# Antibody Fv replacements against a putative Bacillus transcriptional regulator

The target was a putative transcriptional regulator from Bacillus, possibly a single domain of it.

Target sequence: MKKSEQILEAIDELTKEKGFPPSVREIGERVGLKSSSTTKGHLDRLRKKGLVDWEEGKPRTLHILYKEKATI

Starting Fv, numbered sequentially along each chain: VH: EVQLVESGGGLVQPGGSLRLSCAASGFTISDYFMTWVRQAPGKGLEWVSVINTDGRTRYADSVKGRFTISRHNSKNTLFLQMNSLRAEDTAVYYCARLGWGFNMDVWGQGTTVTVSS VL: DIQMTQSPSSLSASVGDRVTITCRASQSISYYLNWYQQKPGKAPKLLIFAADIEHTGAPSRFSGSGSGTDFTLTISSLQPEDFATYYCQQAFNNGRTTFGQGTKLEIK

Predicted complex (target, then binder):
Amino acid sequence: MKKSEQILEAIDELTKEKGFPPSVREIGERVGLKSSSTTKGHLDRLRKKGLVDWEEGKPRTLHILYKEKATI
Amino acid sequence: EVQLVESGGGLVQPGGSLRLSCAASGFTISDYFMTWVRQAPGKGLEWVSVINTDGRTRYADSVKGRFTISRHNSKNTLFLQMNSLRAEDTAVYYCARLGWGFNMDVWGQGTTVTVSS
Amino acid sequence: DIQMTQSPSSLSASVGDRVTITCRASQSISYYLNWYQQKPGKAPKLLIFAADIEHTGAPSRFSGSGSGTDFTLTISSLQPEDFATYYCQQAFNNGRTTFGQGTKLEIK
Repeated sequence: MKKSEQILEAIDELTKEKGFPPSVREIGERVGLKSSSTTKGHLDRLRKKGLVDWEEGKPRTLHILYKEKATI
Repeated sequence: EVQLVESGGGLVQPGGSLRLSCAASGFTISDYFMTWVRQAPGKGLEWVSVINTDGRTRYADSVKGRFTISRHNSKNTLFLQMNSLRAEDTAVYYCARLGWGFNMDVWGQGTTVTVSS
Repeated sequence: DIQMTQSPSSLSASVGDRVTITCRASQSISYYLNWYQQKPGKAPKLLIFAADIEHTGAPSRFSGSGSGTDFTLTISSLQPEDFATYYCQQAFNNGRTTFGQGTKLEIK
């Protein structure tokens, strides 16, 4: 799952560049994924692992659970 | 380029002290949890200590009360003060950076500590 | 602390073989399991984190799987440079991480 680490890097970098969380589309473009559904699939898996989170139905709320203890 | 370089290892008598240094380049150590891991000759990896981004520390039971992890942010350098050294502390000591999922994504090359009469 | 038990402790294999190494945790650690490769005289290198996420720079023949207590590292086709010792690491226990005892992979 090399795309998953690239997606984490993209979230971190794009958030720093923009000053706010990126969209699913922006992440997909950064990592070279052709569809937003494929990108969303990676994000769903990362969320299940507790590496990212977001608020359902609210755009630009995606964030890495960076430096937090490993808890589900 | 992200790098960690350890120094300060050597030969010391039981009951002695050493201070290990870990110089970081390419990133700011205060942004990351930083850790020490050791490996006795012919043995596996053993976690020693961690310092988090706010300065809180944790230690393996085998070293608690004898070792102190610290950092000097302006020097971008991590330290391990080792007191009351014992023969079983003989090991290669690595510093490492903790990344996502608390993986150790950057390691130094290690510094050797030998505790012997 | 959470104990991590690797199996086997050592094995011999030939170039081109498919190799499987397992790691068992004494309690559930969800997906918080990392894999490292170490060659003699060198620092460990991260291969896999969060059970199955491949670290950038790790060869694609390495894959991870599992969750909870049972985890597997697989090398799909062994290469000469893969002869090393492999460690798992639990990252669940609030900074009190532990490693498995290691699996030494030797050339047959």

Every structure and outcome here came from computer prediction, with nothing measured at the bench.

## Heavy-chain Phe102 to His, light-chain Glu54 to Ser

Predicted binding was essentially unchanged, and the starting design remained the reference. In CDR-H3, Phe102 had rested against target Lys67, whereas His lay against Ala70 and Thr71. In CDR-L2, Glu54 had met target Met1 and Lys2, while Ser only grazed Met1 and Glu5. Neither original contact appeared essential.

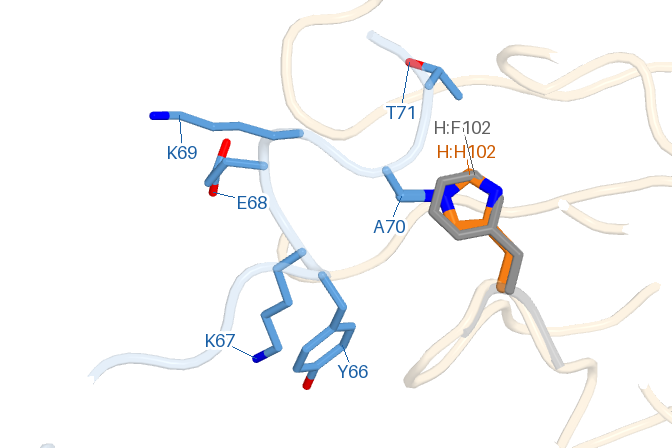
Heavy-chain Phe102 to His beside target Lys67, Ala70 and Thr71, with the old side chain gray, the new one orange and target residues blue. In every panel, a dashed line is a polar contact in that particular model; the text counts only contacts that most of the models share.

## Light-chain Ser30 to Asn

The modelled interaction held about level, so the reference stood. Neither side chain at this CDR-L1 position made steady contact with the target. Heavy-chain Phe33 gained a contact with target Glu68, to no evident benefit.

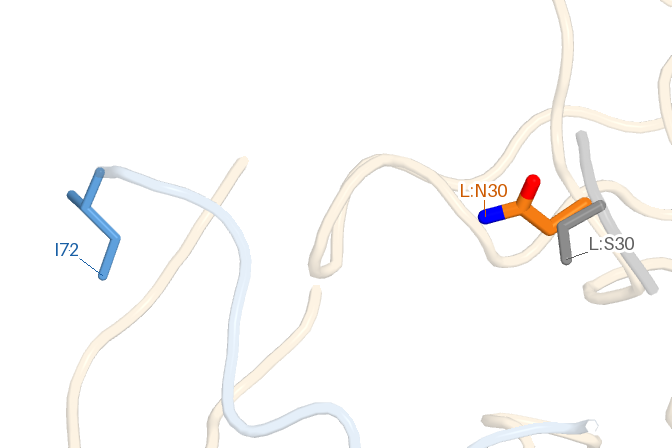
Light-chain Ser30 to Asn, shown with target Ile72.

## Light-chain Tyr31 to Arg

Predicted binding was much weaker, and the replacement was dropped. Tyr31, in CDR-L1, had lain against target Lys49. With Arg, the complex could not be placed reliably, leaving the new contacts unknown. A positive charge near target Lys48 and Lys49 may have been repelled.

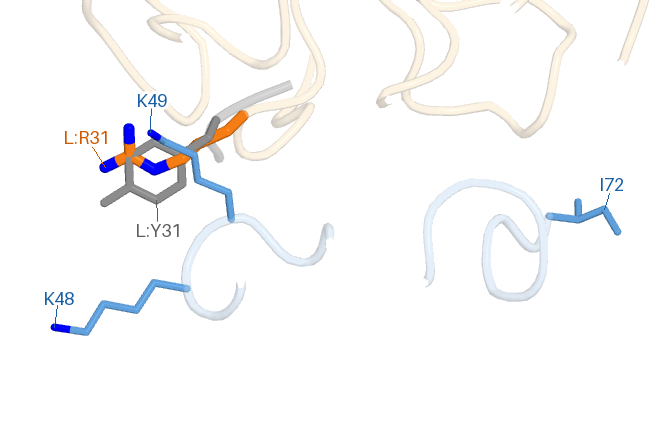
Light-chain Tyr31 to Arg near target Lys48 and Lys49.

## Heavy-chain Asp31 to Glu, light-chain Ile53 to Phe

The predicted effect was negative, and neither replacement was kept. Heavy-chain residue 31, in CDR-H1, merely traded a glancing contact with target Lys67 for one with Lys16. In CDR-L2, Ile53 had sat against target Ser4, Glu5 and Lys49. Phe lost Glu5 and extended to Met1, Leu46 and Leu51, while heavy-chain Trp100 picked up Glu5. The ring may have been too bulky, though the pairing left the cause open.

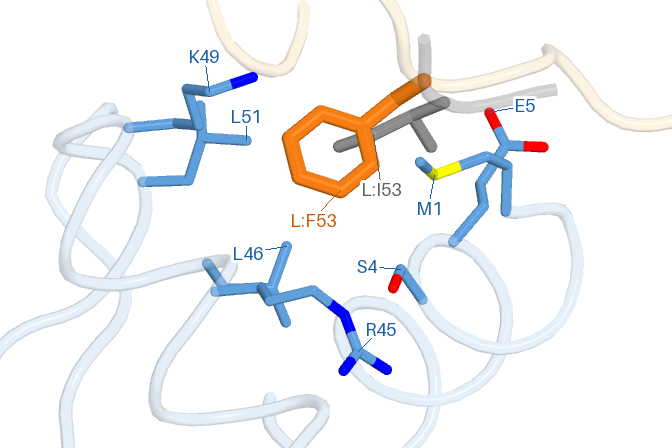
Light-chain Ile53 to Phe among target Met1, Ser4, Glu5, Leu46, Lys49 and Leu51.

## Heavy-chain Asp31 to Asn, light-chain Tyr31 to Leu

Together these made the modelled interaction weaker, and both were discarded. Heavy-chain Asn31 lost the faint contact with target Lys67. Light-chain Leu31 still met target Lys49 and added Tyr66, and light-chain Tyr32 reached target Lys69. However, the backbone hydrogen bond from light-chain Ala50 to target Lys49 disappeared. The Tyr31 ring may have helped align that bond, although neither replacement was tried alone.

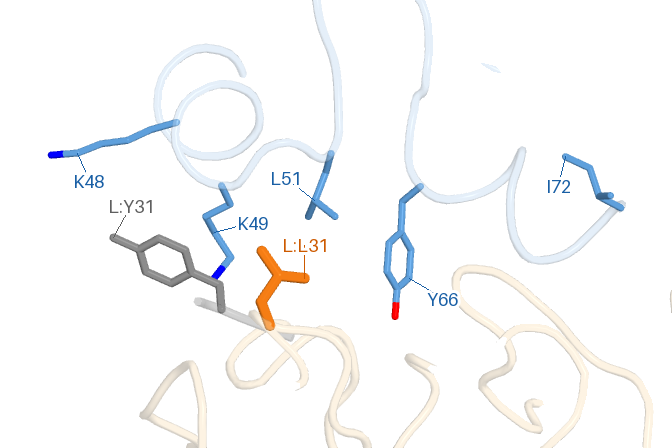
Light-chain Tyr31 to Leu beside target Lys49 and Tyr66.

## Light-chain Ile53 to Met

Predicted binding weakened, leaving the reference in place. Met retained target Lys49 but exchanged the contacts of Ile with Ser4 and Glu5 for Leu46 and Leu51. Phe had reached those same leucines, also in a weaker design, suggesting that compact, branched Ile suited the site better than a longer hydrophobic side chain.

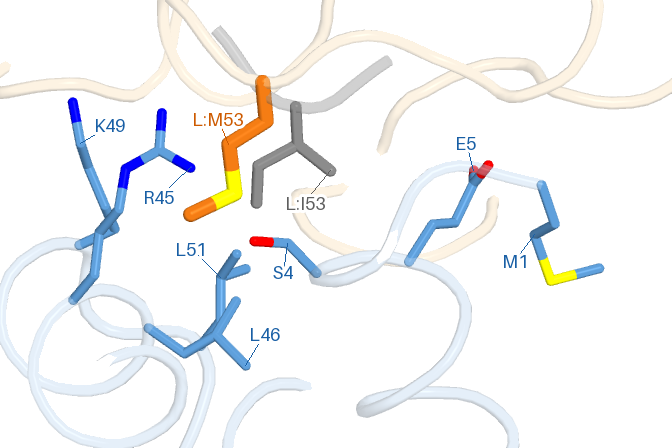
Light-chain Ile53 to Met with target Ser4, Glu5, Leu46, Lys49 and Leu51.

## Heavy-chain Trp100 to Phe

The modelled interaction got stronger, and this design became the reference. In CDR-H3, Trp100 had covered target Leu8, Glu9, Ile64 and Tyr66. Phe met Asp12 in place of Tyr66 and kept the rest. The pose shifted: light-chain Tyr32 gained a hydrogen bond to the target Gly50 backbone, and light-chain Ile53 left target Glu5. The smaller ring probably let the Fv settle better while still covering hydrophobic Leu8 and Ile64.

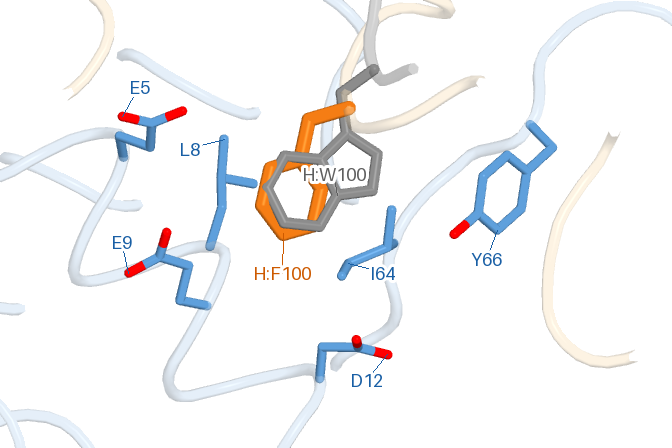
Heavy-chain Trp100 to Phe against target Leu8, Glu9, Asp12, Ile64 and Tyr66.

## Heavy-chain Phe100 to Arg

The predicted effect was strongly negative, so Phe100 stayed. Arg still lay against target Leu8, Glu9 and Ile64 and formed salt bridges with Glu9 and Asp12, while heavy-chain Arg58 reached target Ile72. The charge pairing apparently could not repay the cost of replacing a nonpolar ring with a charged group beside Leu8 and Ile64.

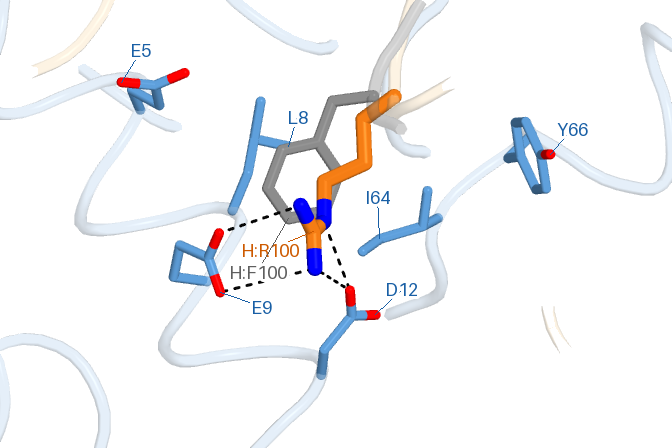
Heavy-chain Phe100 to Arg with target Leu8, Glu9, Asp12 and Ile64.

## Light-chain His55 to Tyr, light-chain Thr56 to Ser

This CDR-L2 pair gave weaker predicted binding and was set aside. His55 had hydrogen-bonded to target Glu5, and Thr56 had done so through both backbone and side chain. Tyr55 simply leaned on Glu5, and Ser56 kept only the backbone bond. Poorer hydrogen bonding to the carboxylate was the likely cost, though it could not be divided between the replacements.

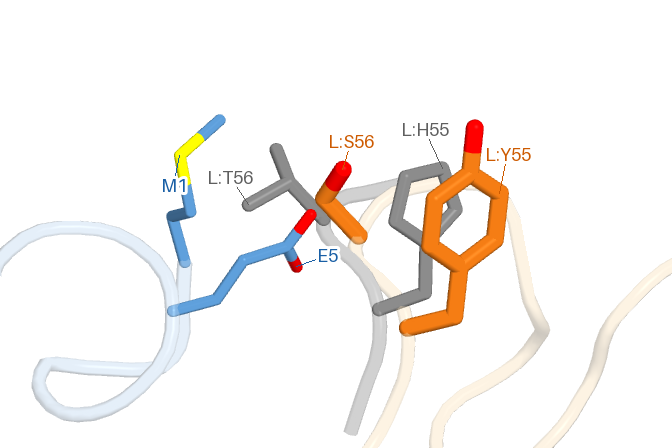
Light-chain His55 to Tyr and Thr56 to Ser near target Met1 and Glu5.

## Heavy-chain Phe102 to Met, light-chain Glu54 to Tyr

The predicted effect was neutral, and the reference was retained. Phe102 now rested on target Tyr66, which Met only brushed. Glu54 had skimmed target Met1, Lys2 and Glu5, whereas Tyr lay against Lys2. As in the first round, both positions seemed tolerant.

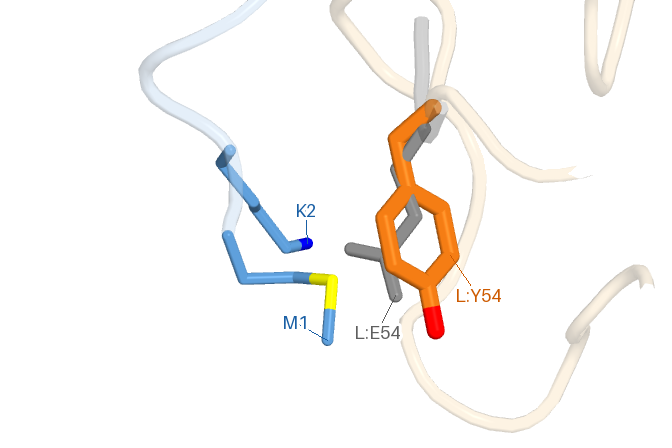
Light-chain Glu54 to Tyr beside target Met1 and Lys2.

## Heavy-chain Gly99 to Arg, heavy-chain Phe102 to Leu

Predicted binding was stronger, and both replacements entered the reference. Gly99, in CDR-H3, had made no steady contact, but Arg formed salt bridges with Glu9 and Asp12 on the target's first helix. Leu102 gave up the contact of Phe with target Tyr66 and only grazed Lys67. The salt bridges were the plausible source of the gain, though Arg99 was not tried alone. Unlike Arg100, it reached these acids with the Phe100 ring still in place.

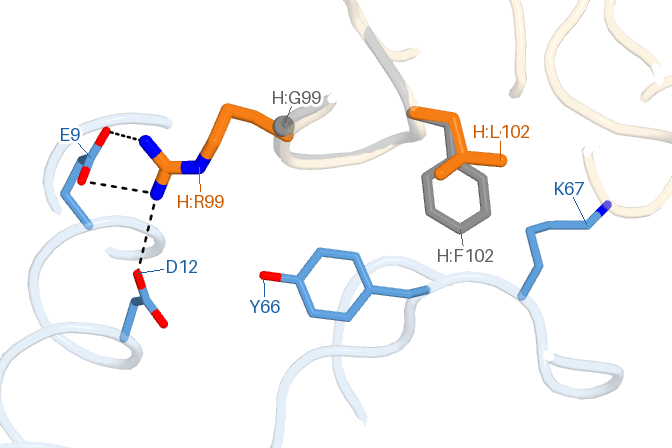
Heavy-chain Gly99 to Arg and Phe102 to Leu with target Glu9, Asp12, Tyr66 and Lys67.

## Heavy-chain Phe33 to Arg, light-chain Asn93 to Asp

The modelled interaction became weaker, and the pair was not adopted. In CDR-H1, Phe33 had just brushed target Tyr66, while Arg made a salt bridge with Glu68. Light-chain residue 93, in CDR-L3, had no steady target contact before or after. Its neighbor Asn94 gained contacts with target Lys67 and Glu68, including a hydrogen bond to the Lys67 backbone. These added contacts did not explain the decline.

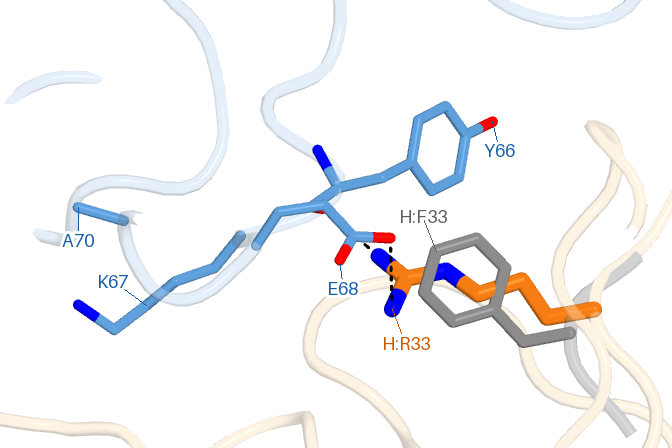
Heavy-chain Phe33 to Arg near target Tyr66 and Glu68.

## Heavy-chain Thr57 to Gly, heavy-chain Phe100 to Ile

With these, predicted binding fell, and the reference did not change. Residue 57, in CDR-H2, lacked steady target contact in either form. Ile100 kept target Leu8 and Ile64 but lost the contacts of Phe with Glu9 and Asp12. It probably covered too little of the helix, although Gly57 could also have loosened its own loop.

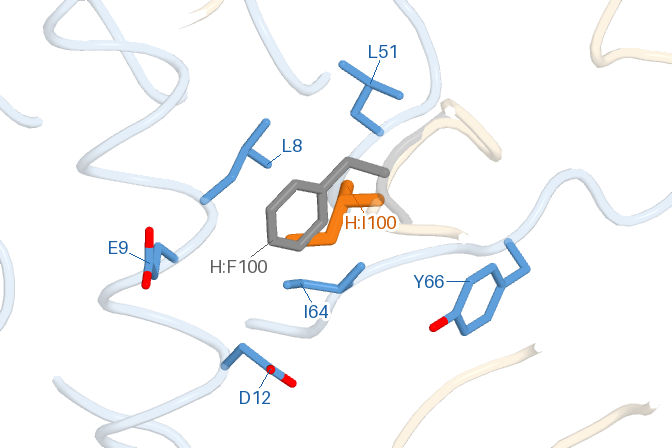
Heavy-chain Phe100 to Ile with target Leu8, Glu9, Asp12 and Ile64.

## Heavy-chain Phe100 to Tyr, light-chain Asp52 to Gln

The modelled interaction was far weaker, and both were dropped. Tyr100 stayed on target Leu8 and Ile64 and hydrogen-bonded to Glu9, but lost Asp12. In CDR-L2, the salt bridge from Asp52 to target Lys49 became a simple contact with Gln, and the backbone bond from light-chain Ala50 to Lys49 vanished. The looser hold on Lys49, the added hydroxyl at position 100, or both could have been responsible.

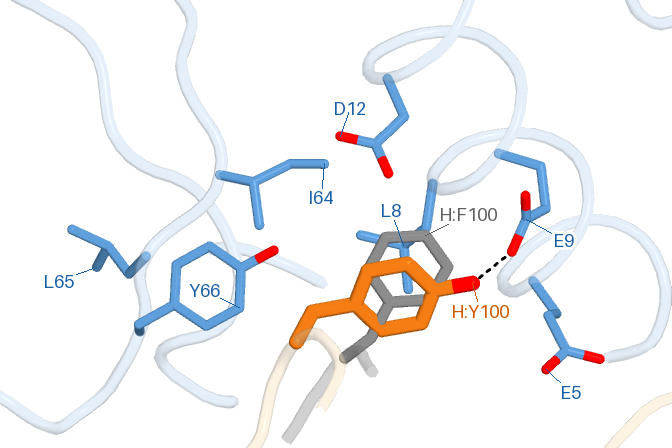
Heavy-chain Phe100 to Tyr with target Leu8, Glu9, Asp12 and Ile64.

## Heavy-chain Phe33 to Arg, light-chain Tyr32 to Asn

The predicted effect was positive, and the pair joined the reference. Where Phe33 had grazed target Tyr66, Arg hydrogen-bonded to its backbone and lay along Glu68. In CDR-L1, Tyr32 had touched target Gly50 and Lys67 and bonded to the Gly50 backbone; Asn instead hydrogen-bonded to Lys67. Heavy-chain Asn52 met target Glu68, and light-chain Tyr31 reached target Lys48, although heavy-chain Asp54 came close to the like-charged Glu68.

Arg33 had earlier appeared in a weaker design, so its value may depend on its partner. The smaller Asn32 may have let the target's C-terminal loop sit differently.

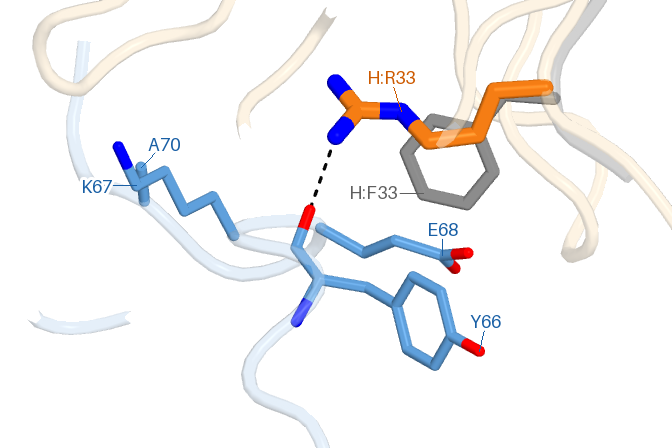
Heavy-chain Phe33 to Arg beside target Tyr66, Lys67 and Glu68.

## The resulting design and the target's preferences

The best design carried heavy-chain Arg33, Arg99, Phe100 and Leu102 with light-chain Asn32. Its predicted binding was much stronger than that of the starting Fv, and its interface was modelled with confidence.

Final sequence: VH: EVQLVESGGGLVQPGGSLRLSCAASGFTISDYRMTWVRQAPGKGLEWVSVINTDGRTRYADSVKGRFTISRHNSKNTLFLQMNSLRAEDTAVYYCARLRFGLNMDVWGQGTTVTVSS VL: DIQMTQSPSSLSASVGDRVTITCRASQSISYNLNWYQQKPGKAPKLLIFAADIEHTGAPSRFSGSGSGTDFTLTISSLQPEDFATYYCQQAFNNGRTTFGQGTKLEIK

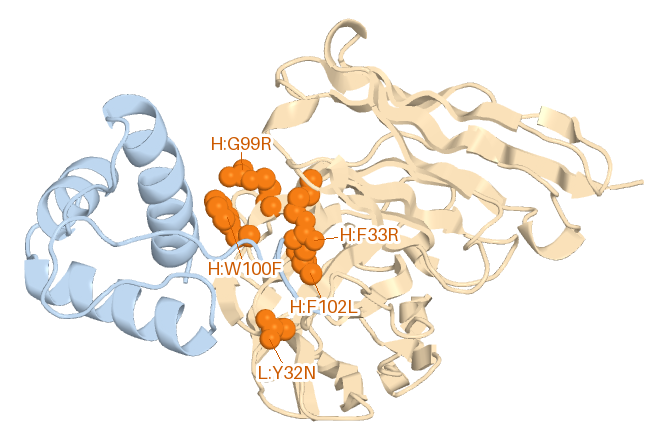
The whole final complex, with the target pale blue, the binder pale orange and side chains that differ from the start as orange spheres.

The predictions favored a modest, nonpolar aromatic ring at heavy-chain position 100, over target Leu8 and Ile64, with Arg beside it at 99 to pair with target Glu9 and Asp12. Phe outdid Trp and Arg at 100, and designs with Ile or Tyr there also fared worse.

Around target Lys49, they favored light-chain Tyr31, acidic Asp52, compact Ile53 and an intact Ala50 backbone bond. Target Glu5 was best served by hydrogen-bond donors, light-chain His55 and Thr56. The target loop from Tyr66 to Glu68 suited polar partners, with heavy-chain Arg33 and light-chain Asn32 supported only as a pair, and heavy-chain Thr53 and Arg56 bonding to Glu68. Heavy-chain 102 and light-chain 30 and 54 appeared permissive.

The predictions argued against Arg at light-chain 31, longer side chains at light-chain 53, weakening the polar bonds to target Glu5 or Lys49, and giving up the heavy-chain Phe100 ring to gain salt bridges.